User: How does this antibody Fv sit on its target, the Escherichia coli pilus operon regulator PapB?

Target: MAHHEVISRSGNAFLLNIRESVLLPGSMSEMHFFLLIGISSIHSDRVILAMKDYLVGGHSRKEVCEKYQMNNGYFSTTLGRLIRLNALAARLAPYYTDESSAFD

Starting design: VH: QVQLQQSGPRLVRPSQTLSLTCAISGDSISSSYVIWNWIRQSPSRGLEWLGYTYYNSRWRNDYAVSVKSRITVNPDTSRNQFTLQLNSVTPEDTALYYCARRHELRALDYWGQGTLVTVSS VL: QSALTQPASVSGSPGQSITISCTGTSSDVLRFLLVSWYQQHPDKAPKVLLYYAFIRLSGVSSRFSGSKSGNTASLTISGLQAEDQADYHCSSVGLNGIVVFGGGTKLTVL

Predicted starting complex, target first:
């Protein structure tokens, strides 16, 4: 558990940026969201739309759970999966950085 | 209101390069999350996506496999426009060419007026 | 890359409902709701009706609706009107931003 907080030299913002560990409502672009969905095992259109309304659209947990008939536990589990994937993707990013564009 | 205005020649001879320009008003070519596309339409192939350019930290491009060896799409930030170049054309490249805008992974929401390009001798 | 299949033509009488299908050859094509619908009248550029399978673009009549089941997305036009006579195209956008179009469907209003 504690080792999930690996600090990179460019990543002081990771430890100080609470948003990467929490994923606030409305905090994500549509492209970012669908890329996370693409590397996830989430296949339900209903669940995808619910998470999009929350993470991209900025709707509240209550609004989303009522609209898509999701219980709070399922919502929390699904959001937790996306938070973990987002954190891992952030740590993978240096391995894929194009050297010619790295310092633009 | 976003508008896309196309220009370029309508007759091109085989083996030459087809060049078209799309001028943008009401938006910036370097706007975040906005992707600038070229599409063509012919009776035999319908609508066919050709390629795009957009800015995210650097200019990025991708192209349809069918034309990838012959196509270039270039931004021009000073004129707020982008171009299509298609090399080594044949009569099978005869089509109605469109430029179009896309926001993130949504639909192509603004289209140019279209330019019918005929490739013949 | 995956193809999208549409019927070549459909027809209906004024006031009826019609449905146009768009079927992907693999589950990857329509997996993420990344399907859009366009209306194209003769000599005009395509015009967006729907994106993300279900979302109508602002100003598009509520007579146009979308649905998706498995590898098939559908456009339904209710209360068919003469001006609905046009070509209809579906498209899919991949996560890499590549766009694929269906072959198009000619709607005739009888």
């Amino acid at each position: 558990m504690a080792h999930h907080e690996v600090i990179s030299r460019s990543g002081n913002a990771f430890l100080l940026n609470i948003r990467e560990s929490v994923l606030l409502p409305g905090s994500m672009s549509e492209m970012h969201f669908f890329l996370l969905i693409g590397i996830s095992s989430i296949h339900s259109d209903r669940v995808i739309l619910a998470m999009k309304d929350y993470l991209v659209g900025g709707h509240s947990r209550k609004e989303v759970c009522e609209k898509y008939q999701m219980n709070n536990g399922y919502f929390s589990t699904t959001l937790g999966r996306l938070i973990r994937l987002n954190a891992l993707a952030a740590r993978l990013a240096p391995y894929y950085t194009d050297e010619s564009s790295a310092f633009d | 209101q976003v508008q896309l205005q196309q220009s370029g020649p309508r007759l091109v001879r085989p083996s030459q390069t087809l060049s078209l320009t799309c001028a943008i008003s009401g938006d910036s070519i370097s706007s975040s999350y906005v992707i600038w596309n070229w599409i063509r339409q012919s009776p035999s192939r319908g609508l066919e996506w050709l390629g795009y350019t957009y800015y995210n930290s650097r200019w990025r491009n991708d192209y349809a496999v069918s034309v990838k060896s012959r196509i270039t799409v270039n931004p021009d930030t000073s004129r707020n426009q982008f171009t299509l170049q298609l090399n080594s054309v044949t009569p099978e490249d005869t089509a109605l060419y469109y430029c179009a805008r896309r926001h993130e992974l949504r639909a192509l929401d603004y289209w140019g007026q279209g330019t019918l390009v005929t490739v013949s001798s | 890359q995956s193809a999208l299949t549409q019927p070549a033509s459909v027809s209906g009488s004024p006031g009826q409902s019609i449905t146009i299908s768009c079927t992907g050859t693999s589950s990857d094509v329509l997996r993420f709701l990344l399907v859009s619908w366009y209306q194209q009248h003769p000599d005009k550029a395509p015009k967006v009706l729907l994106y993300y399978a279900f979302i109508r673009l602002s100003g598009v009549s509520s007579r146009f609706s979308g649905s998706k089941s498995g590898n098939t997305a559908s456009l339904t036009i209710s209360g068919l009107q003469a001006e609905d006579q046009a070509d209809y195209h579906c498209s899919s956008v991949g996560l890499n931003g590549i766009v694929v179009f269906g072959g198009g469907t000619k709607l005739t209003v009888l």

Model: All structures and binding effects here are computed, not measured. Numbering is sequential along each chain.

The Fv covers a mostly helical surface. Heavy-chain L105 and light-chain F32, L34, Y52 and L95 surround target F34, while light-chain L33 rests on target D45, I48 and L49. Target E30 forms a salt bridge with heavy-chain R106 and a hydrogen bond with light-chain Y52. Other salt bridges join light-chain K68 to target D45 and heavy-chain R58 to target D98.

User: Does the candidate with heavy-chain R58K and light-chain L34M/I55Q/L95V bind more tightly than the start?

Model: No, it is predicted to bind less tightly. Heavy-chain K58 and light-chain M34 keep their predecessors' contacts, but light-chain V95 meets target L35 instead of F34, and light-chain Q55 loses a faint touch on target K52. Thinner cover of the aromatic ring may matter, though no swap is isolated.

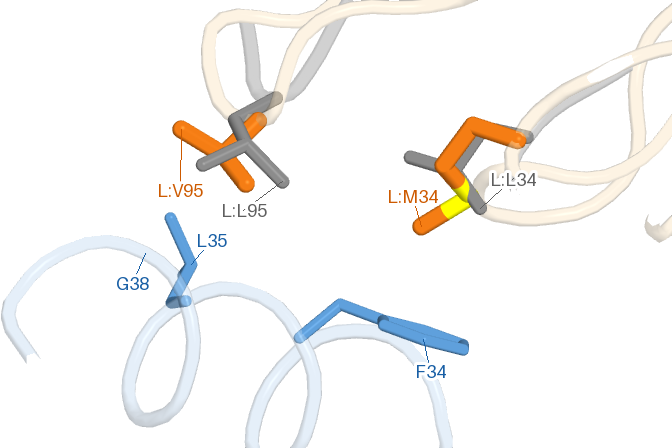
Light-chain L95V/L34M, old side chains gray and new ones orange, with target F34, L35 and G38 in blue. These views use one predicted model apiece and draw its polar contacts as dashes; the text follows the consensus of the predictions, so the two can differ.

User: With heavy-chain S57G/L105V and light-chain R31K/F32M, would it lose grip?

Model: No, its predicted grip stays about the same. Heavy-chain V105 still reaches target M31 and F34. The light-chain swaps give up a hydrogen bond to target H43 and packing on F34, I37 and G38, perhaps offset by new contacts elsewhere.

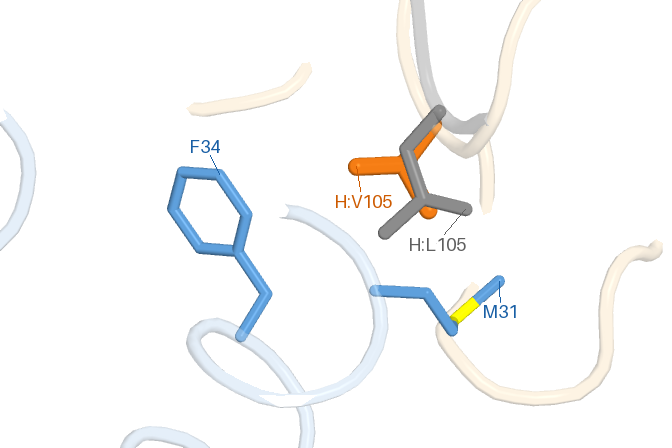
Heavy-chain L105V beside target M31 and F34.

User: Assess whether light-chain F32I damages binding.

Model: It does; predicted binding suffers slightly. Isoleucine keeps none of the ring's contacts with target F34, I37 and G38. The Fv shifts, losing its salt bridge to target D98.

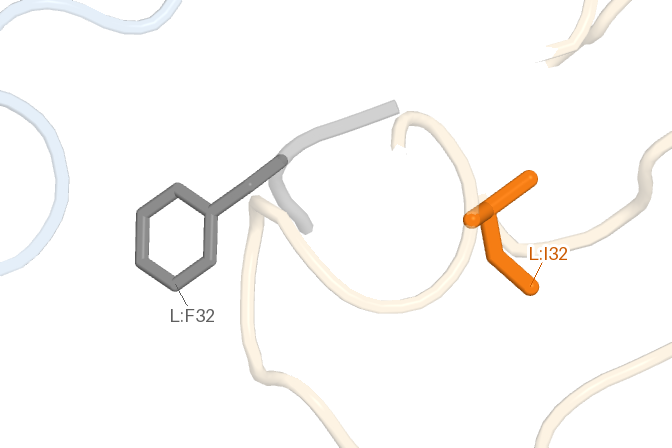
Light-chain F32I, with the old binder laid onto the new pose.

User: Do heavy-chain R58D/L105V and light-chain R31G/I55Q weaken the interaction?

Model: Probably, according to the prediction. Replacing the arginines removes the bonds to target D98 and H43, and light-chain F32 leaves its patch as the pose moves. The individual effects cannot be separated.

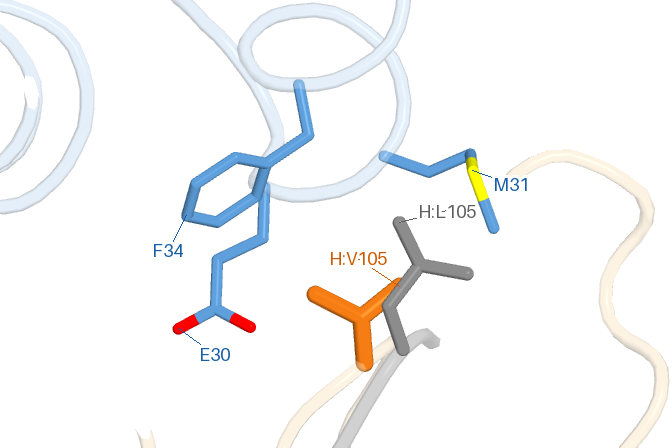
Heavy-chain L105V with target E30, M31 and F34.

User: If the binder carried heavy-chain S57D and light-chain F32H/F54Y/I55V, would binding get stronger?

Model: No, it is expected to stay about the same. Light-chain Y54 keeps the contact with target L49 and, now bearing a hydroxyl, hydrogen-bonds to target D45. Light-chain H32 loses the phenylalanine's packing in a shifted pose, so gains and losses may cancel.

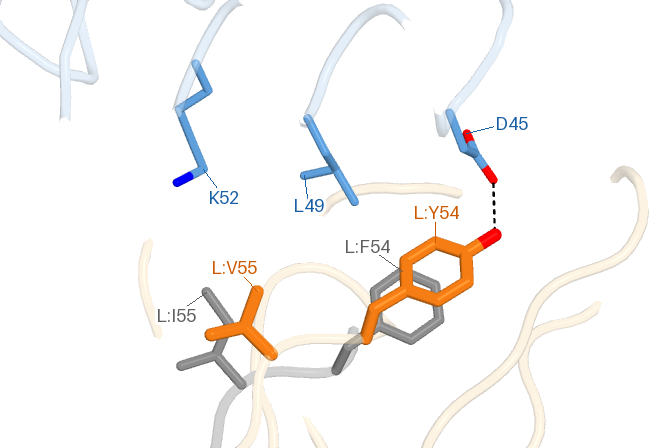
Light-chain F54Y/I55V near target D45, L49 and K52.

User: Does the heavy-chain R106S candidate bind more tightly than the current lead?

Model: No, less tightly in the model. Short, neutral serine only grazes target E30, where arginine forms a salt bridge. This suggests the glutamate needs a long, positive partner, though the bridge to target D98 also disappears.

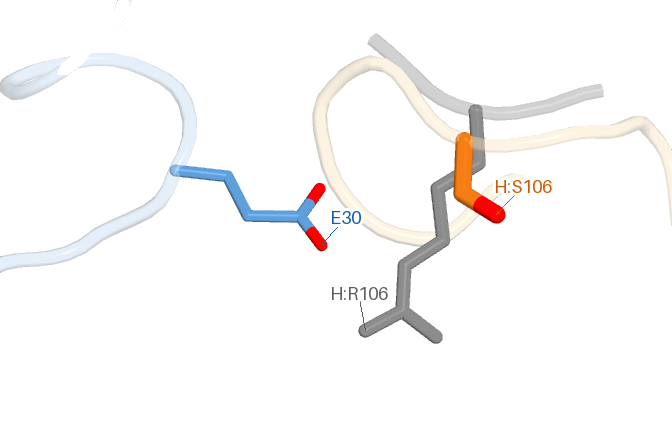
Heavy-chain R106S and target E30.

User: Would heavy-chain R60Y with light-chain V29I/R31I/F32M cost it grip?

Model: Yes, its grip is predicted to loosen. Light-chain I29 gains contact with target H43, but light-chain I31 and M32 hold nothing steadily. The Fv moves, dropping the bridge to target D98 and light-chain L33's contact with target L49. No single swap can be blamed.

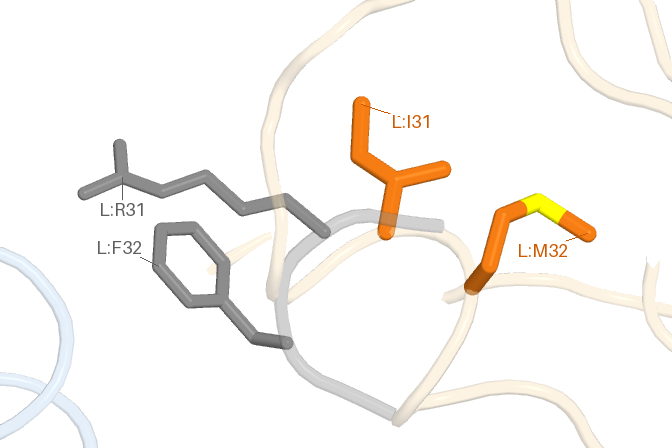
Light-chain R31I/F32M, with the old binder superimposed on the new pose.

User: Is heavy-chain R106Y damaging to binding?

Model: It is; computed binding suffers. Tyrosine cannot replace arginine's salt bridge to target E30. The model finds no reliable placement for this candidate, but lost charge would explain both this result and the serine one.

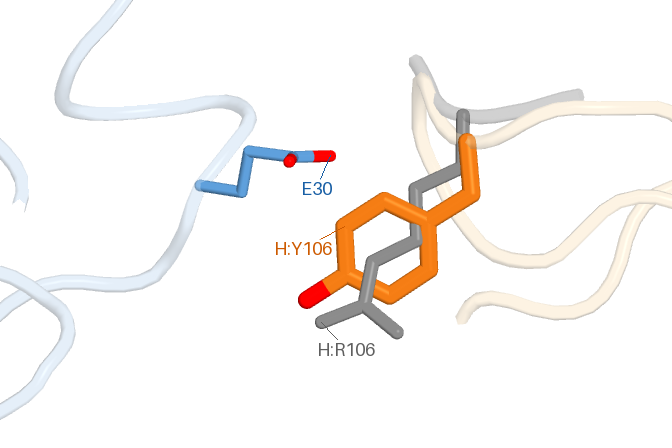
Heavy-chain R106Y and target E30.

User: Does light-chain L33Y weaken the interaction?

Model: Yes, the predicted interaction is far weaker. Leucine fits against target D45, I48 and L49, and tyrosine may be too bulky for that space. This remains an inference, since the new pose is too uncertain to interpret.

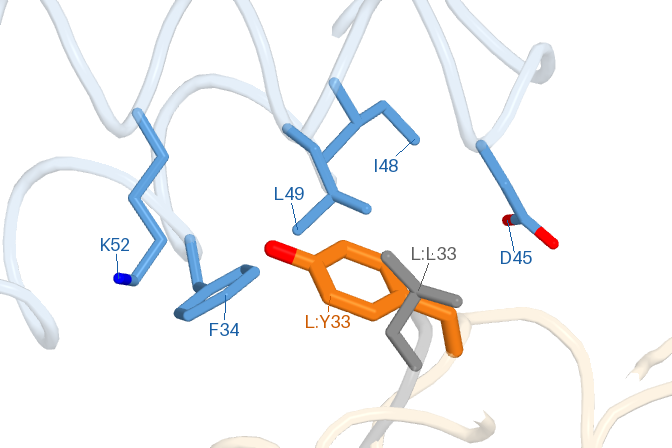
Light-chain L33Y among target F34, D45, I48, L49 and K52.

User: Would heavy-chain I35V/Y54Q plus light-chain F32L/I98T strengthen binding?

Model: No, modelled binding hardly changes. Of the replaced residues, only light-chain F32 has steady target contacts, and leucine loses them. The pose shifts, bringing heavy-chain R58 and R60 against target A102 and F103, which may compensate.

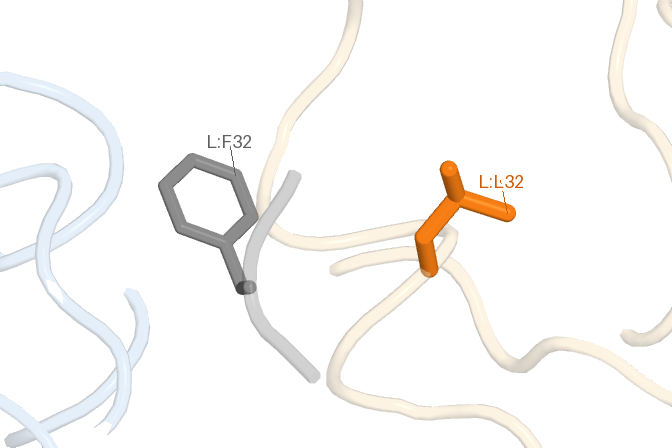
Light-chain F32L, with the old binder overlaid on the new pose.

User: Does the candidate with heavy-chain Y33H/S57L and light-chain R31H/F32R bind more tightly?

Model: No, about as tightly, by prediction. Light-chain R32 trades hydrophobic packing for a salt bridge to target D45, while heavy-chain H33 retains only a trace of the contact with target S29. In the altered pose, light-chain L30 covers target F34 and I37, possibly standing in for the phenylalanine.

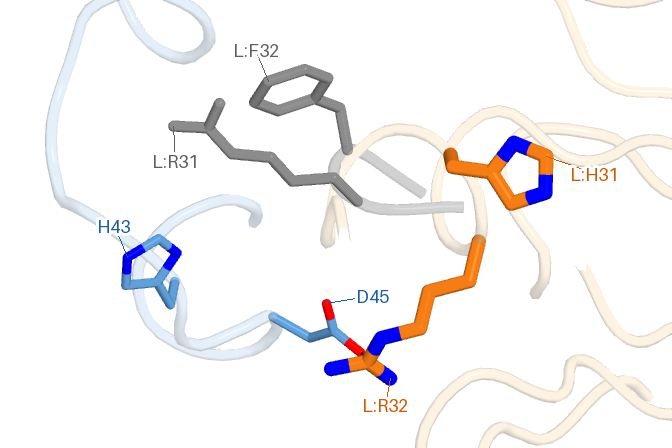
Light-chain F32R/R31H near target H43 and D45, with the old binder laid onto the new pose.

User: Would heavy-chain L105V alone loosen its grip?

Model: No, the computed grip is essentially unchanged. Valine lies against target M31 and F34 as leucine does, so a smaller hydrophobic side chain seems sufficient. The starting design remains the current lead.

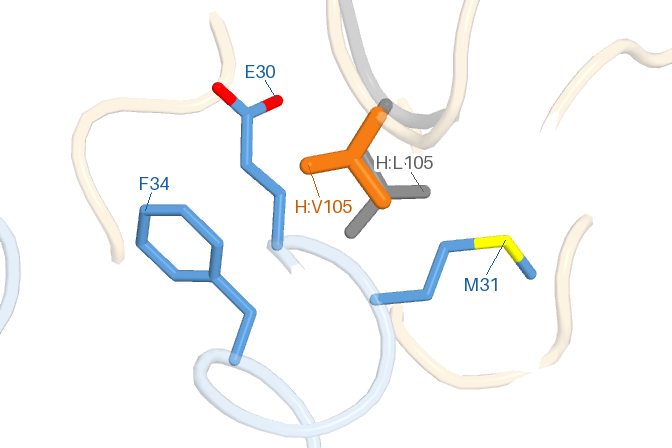
Heavy-chain L105V next to target E30, M31 and F34.

User: Assess whether light-chain Y52F harms binding.

Model: It does; predicted binding suffers greatly. Tyrosine touches target E30, F34 and K52 and hydrogen-bonds to that glutamate. Phenylalanine lacks only the hydroxyl, which points to the hydrogen bond as important, although no dependable pose emerges to confirm it.

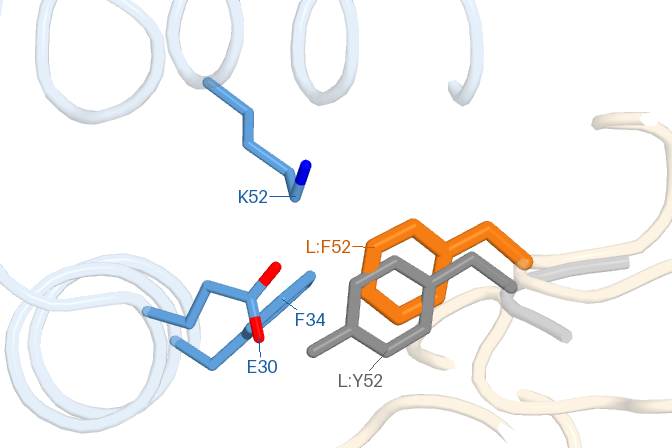
Light-chain Y52F with target E30, F34 and K52.

User: Does light-chain V29Y weaken the interaction?

Model: No, the predicted interaction tightens, and this candidate becomes the current lead. Valine has no steady contact, whereas the larger tyrosine reaches target H43 and I48, plausibly covering unused surface. The Fv resettles, with light-chain L30 on target F34 and I37 in place of light-chain F32. The gain comes despite lost bonds to target D98 and H43.

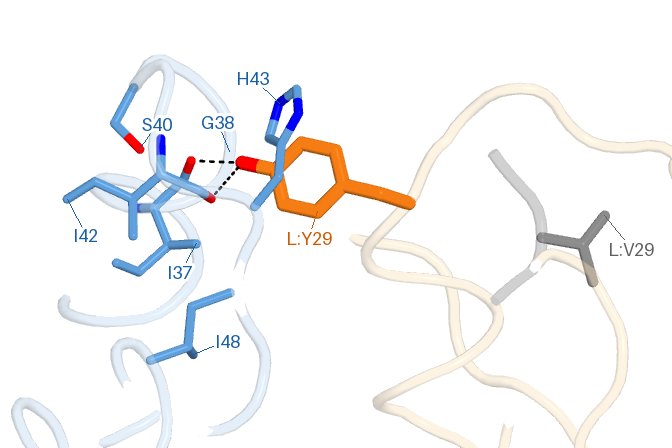
Light-chain V29Y near target I37, H43 and I48, with the old binder overlaid on the new pose.

User: If that lead carried heavy-chain S32K/L105V and light-chain N96D/V99S, would binding get stronger?

Model: No, it is expected to weaken slightly. Heavy-chain V105 preserves the contacts with target M31 and F34, and the other swapped positions have none that last. The cost may be indirect, as light-chain Y29 slips off target I48 and light-chain L30 off target F34.

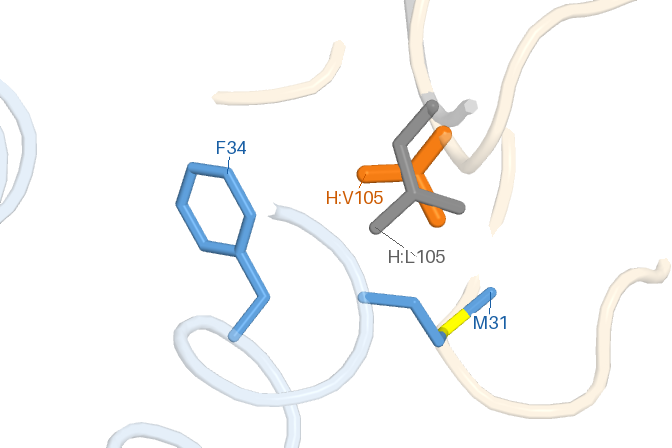
Heavy-chain L105V alongside target M31 and F34.

User: Does the light-chain F32W candidate bind more tightly than the current lead?

Model: Yes, slightly more tightly in the prediction, so the swap is kept. Neither ring steadily touches the target in this pose. Light-chain Y29 gains packing against target D45, so tryptophan may act by adjusting their shared loop.

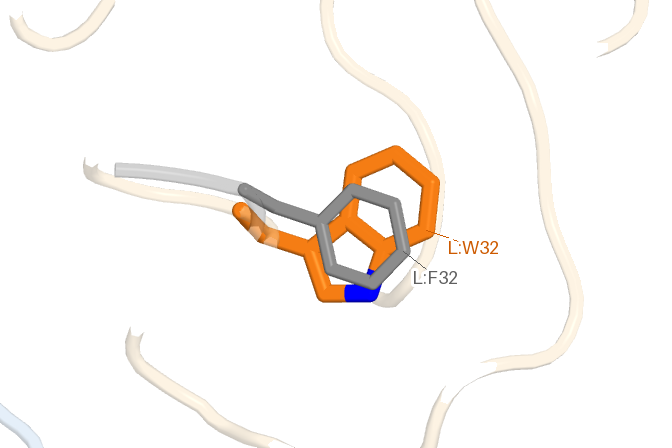
Close-up of light-chain F32W.

User: With heavy-chain Y33R, would it lose grip?

Model: No, its modelled grip stays about the same, and the swap is not kept. Arginine leans on target S29 as tyrosine does, suggesting this contact needs no aromatic ring.

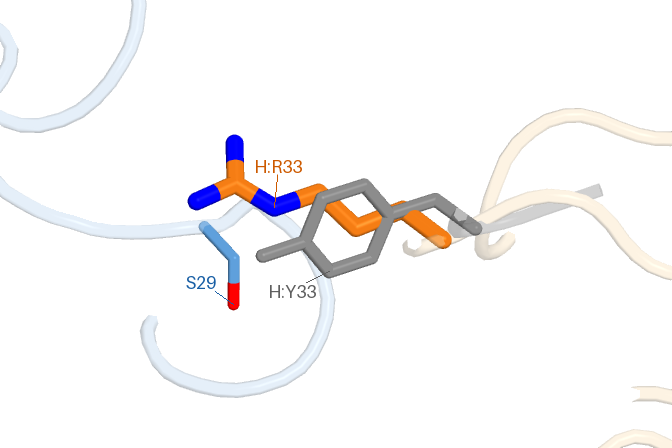
Heavy-chain Y33R beside target S29.

User: Assess whether heavy-chain S57G with light-chain V35I/G97L/I98T damages binding.

Model: It doesn't; predicted binding improves slightly, making this the current lead. Light-chain L97 brushes target M31, where glycine has no steady contact, and the other swapped positions stay out of the interface. The contacts do not explain the gain.

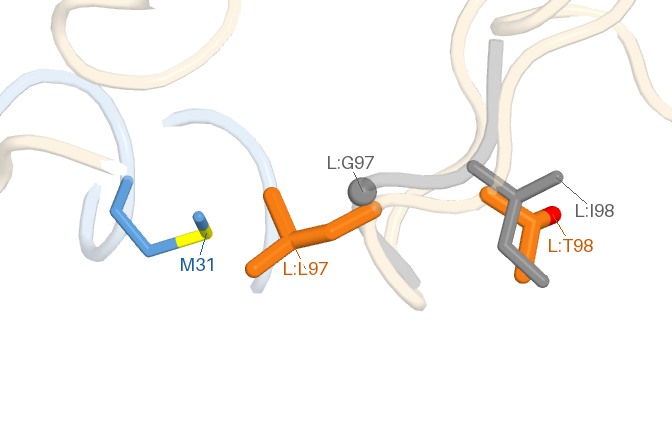
Light-chain G97L/I98T near target M31.

User: Does reverting with light-chain Y29V weaken the interaction?

Model: Yes, the computed interaction weakens, so tyrosine stays. In the current lead it nestles against target H43 and I48 and hydrogen-bonds to the backbones of H43 and D45 and the side chain of D45. Valine keeps only the packing on target H43, suggesting that both reach and hydroxyl are useful.

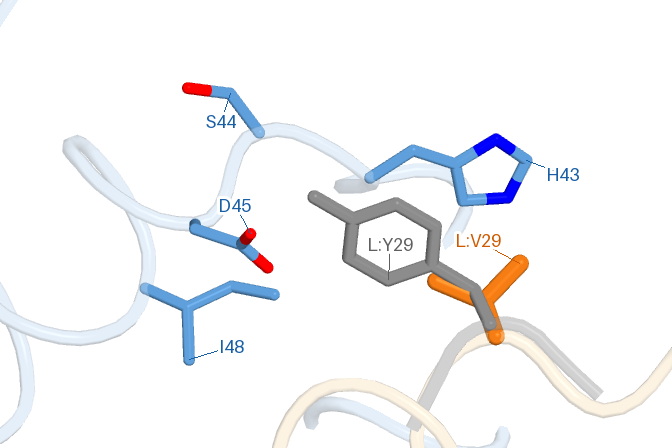
Light-chain Y29V with target H43, S44, D45 and I48.

User: Which design comes out best overall?

Model: The one carrying heavy-chain S57G and light-chain V29Y/F32W/V35I/G97L/I98T. It is predicted to bind far better than the start, with moderate confidence in the modelled interface.

Its sequence: VH: QVQLQQSGPRLVRPSQTLSLTCAISGDSISSSYVIWNWIRQSPSRGLEWLGYTYYNGRWRNDYAVSVKSRITVNPDTSRNQFTLQLNSVTPEDTALYYCARRHELRALDYWGQGTLVTVSS VL: QSALTQPASVSGSPGQSITISCTGTSSDYLRWLLISWYQQHPDKAPKVLLYYAFIRLSGVSSRFSGSKSGNTASLTISGLQAEDQADYHCSSVGLNLTVVFGGGTKLTVL

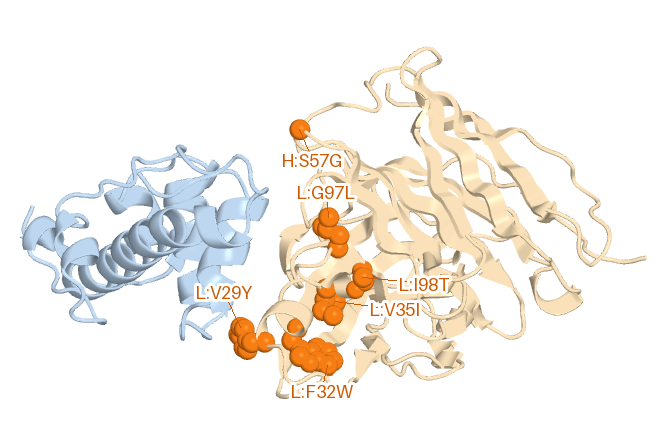
The whole final complex, target pale blue and binder pale orange, with side chains that differ from the start as orange spheres.

User: What does this target want from a binder?

Model: The predictions favor giving target E30 both a positive partner, heavy-chain R106, and a hydroxyl donor, light-chain Y52. Nearby, heavy-chain E104 hydrogen-bonds to the backbone of target E30 and M31.

They favor hydrophobic cover for target F34, from light-chain L30, L34 and L95 and either leucine or valine at heavy-chain 105. Around target H43 to L49, they favor tyrosine at light-chain 29 and leucine at light-chain 33, with light-chain F54 alongside and light-chain K68 pairing with target D45. Light-chain 32 and heavy-chain 33 are more forgiving.

They argue against removing the charge at heavy-chain 106 or shrinking light-chain Y29 to valine, and most strongly against stripping the hydroxyl from light-chain Y52 or putting a bulky tyrosine at light-chain 33.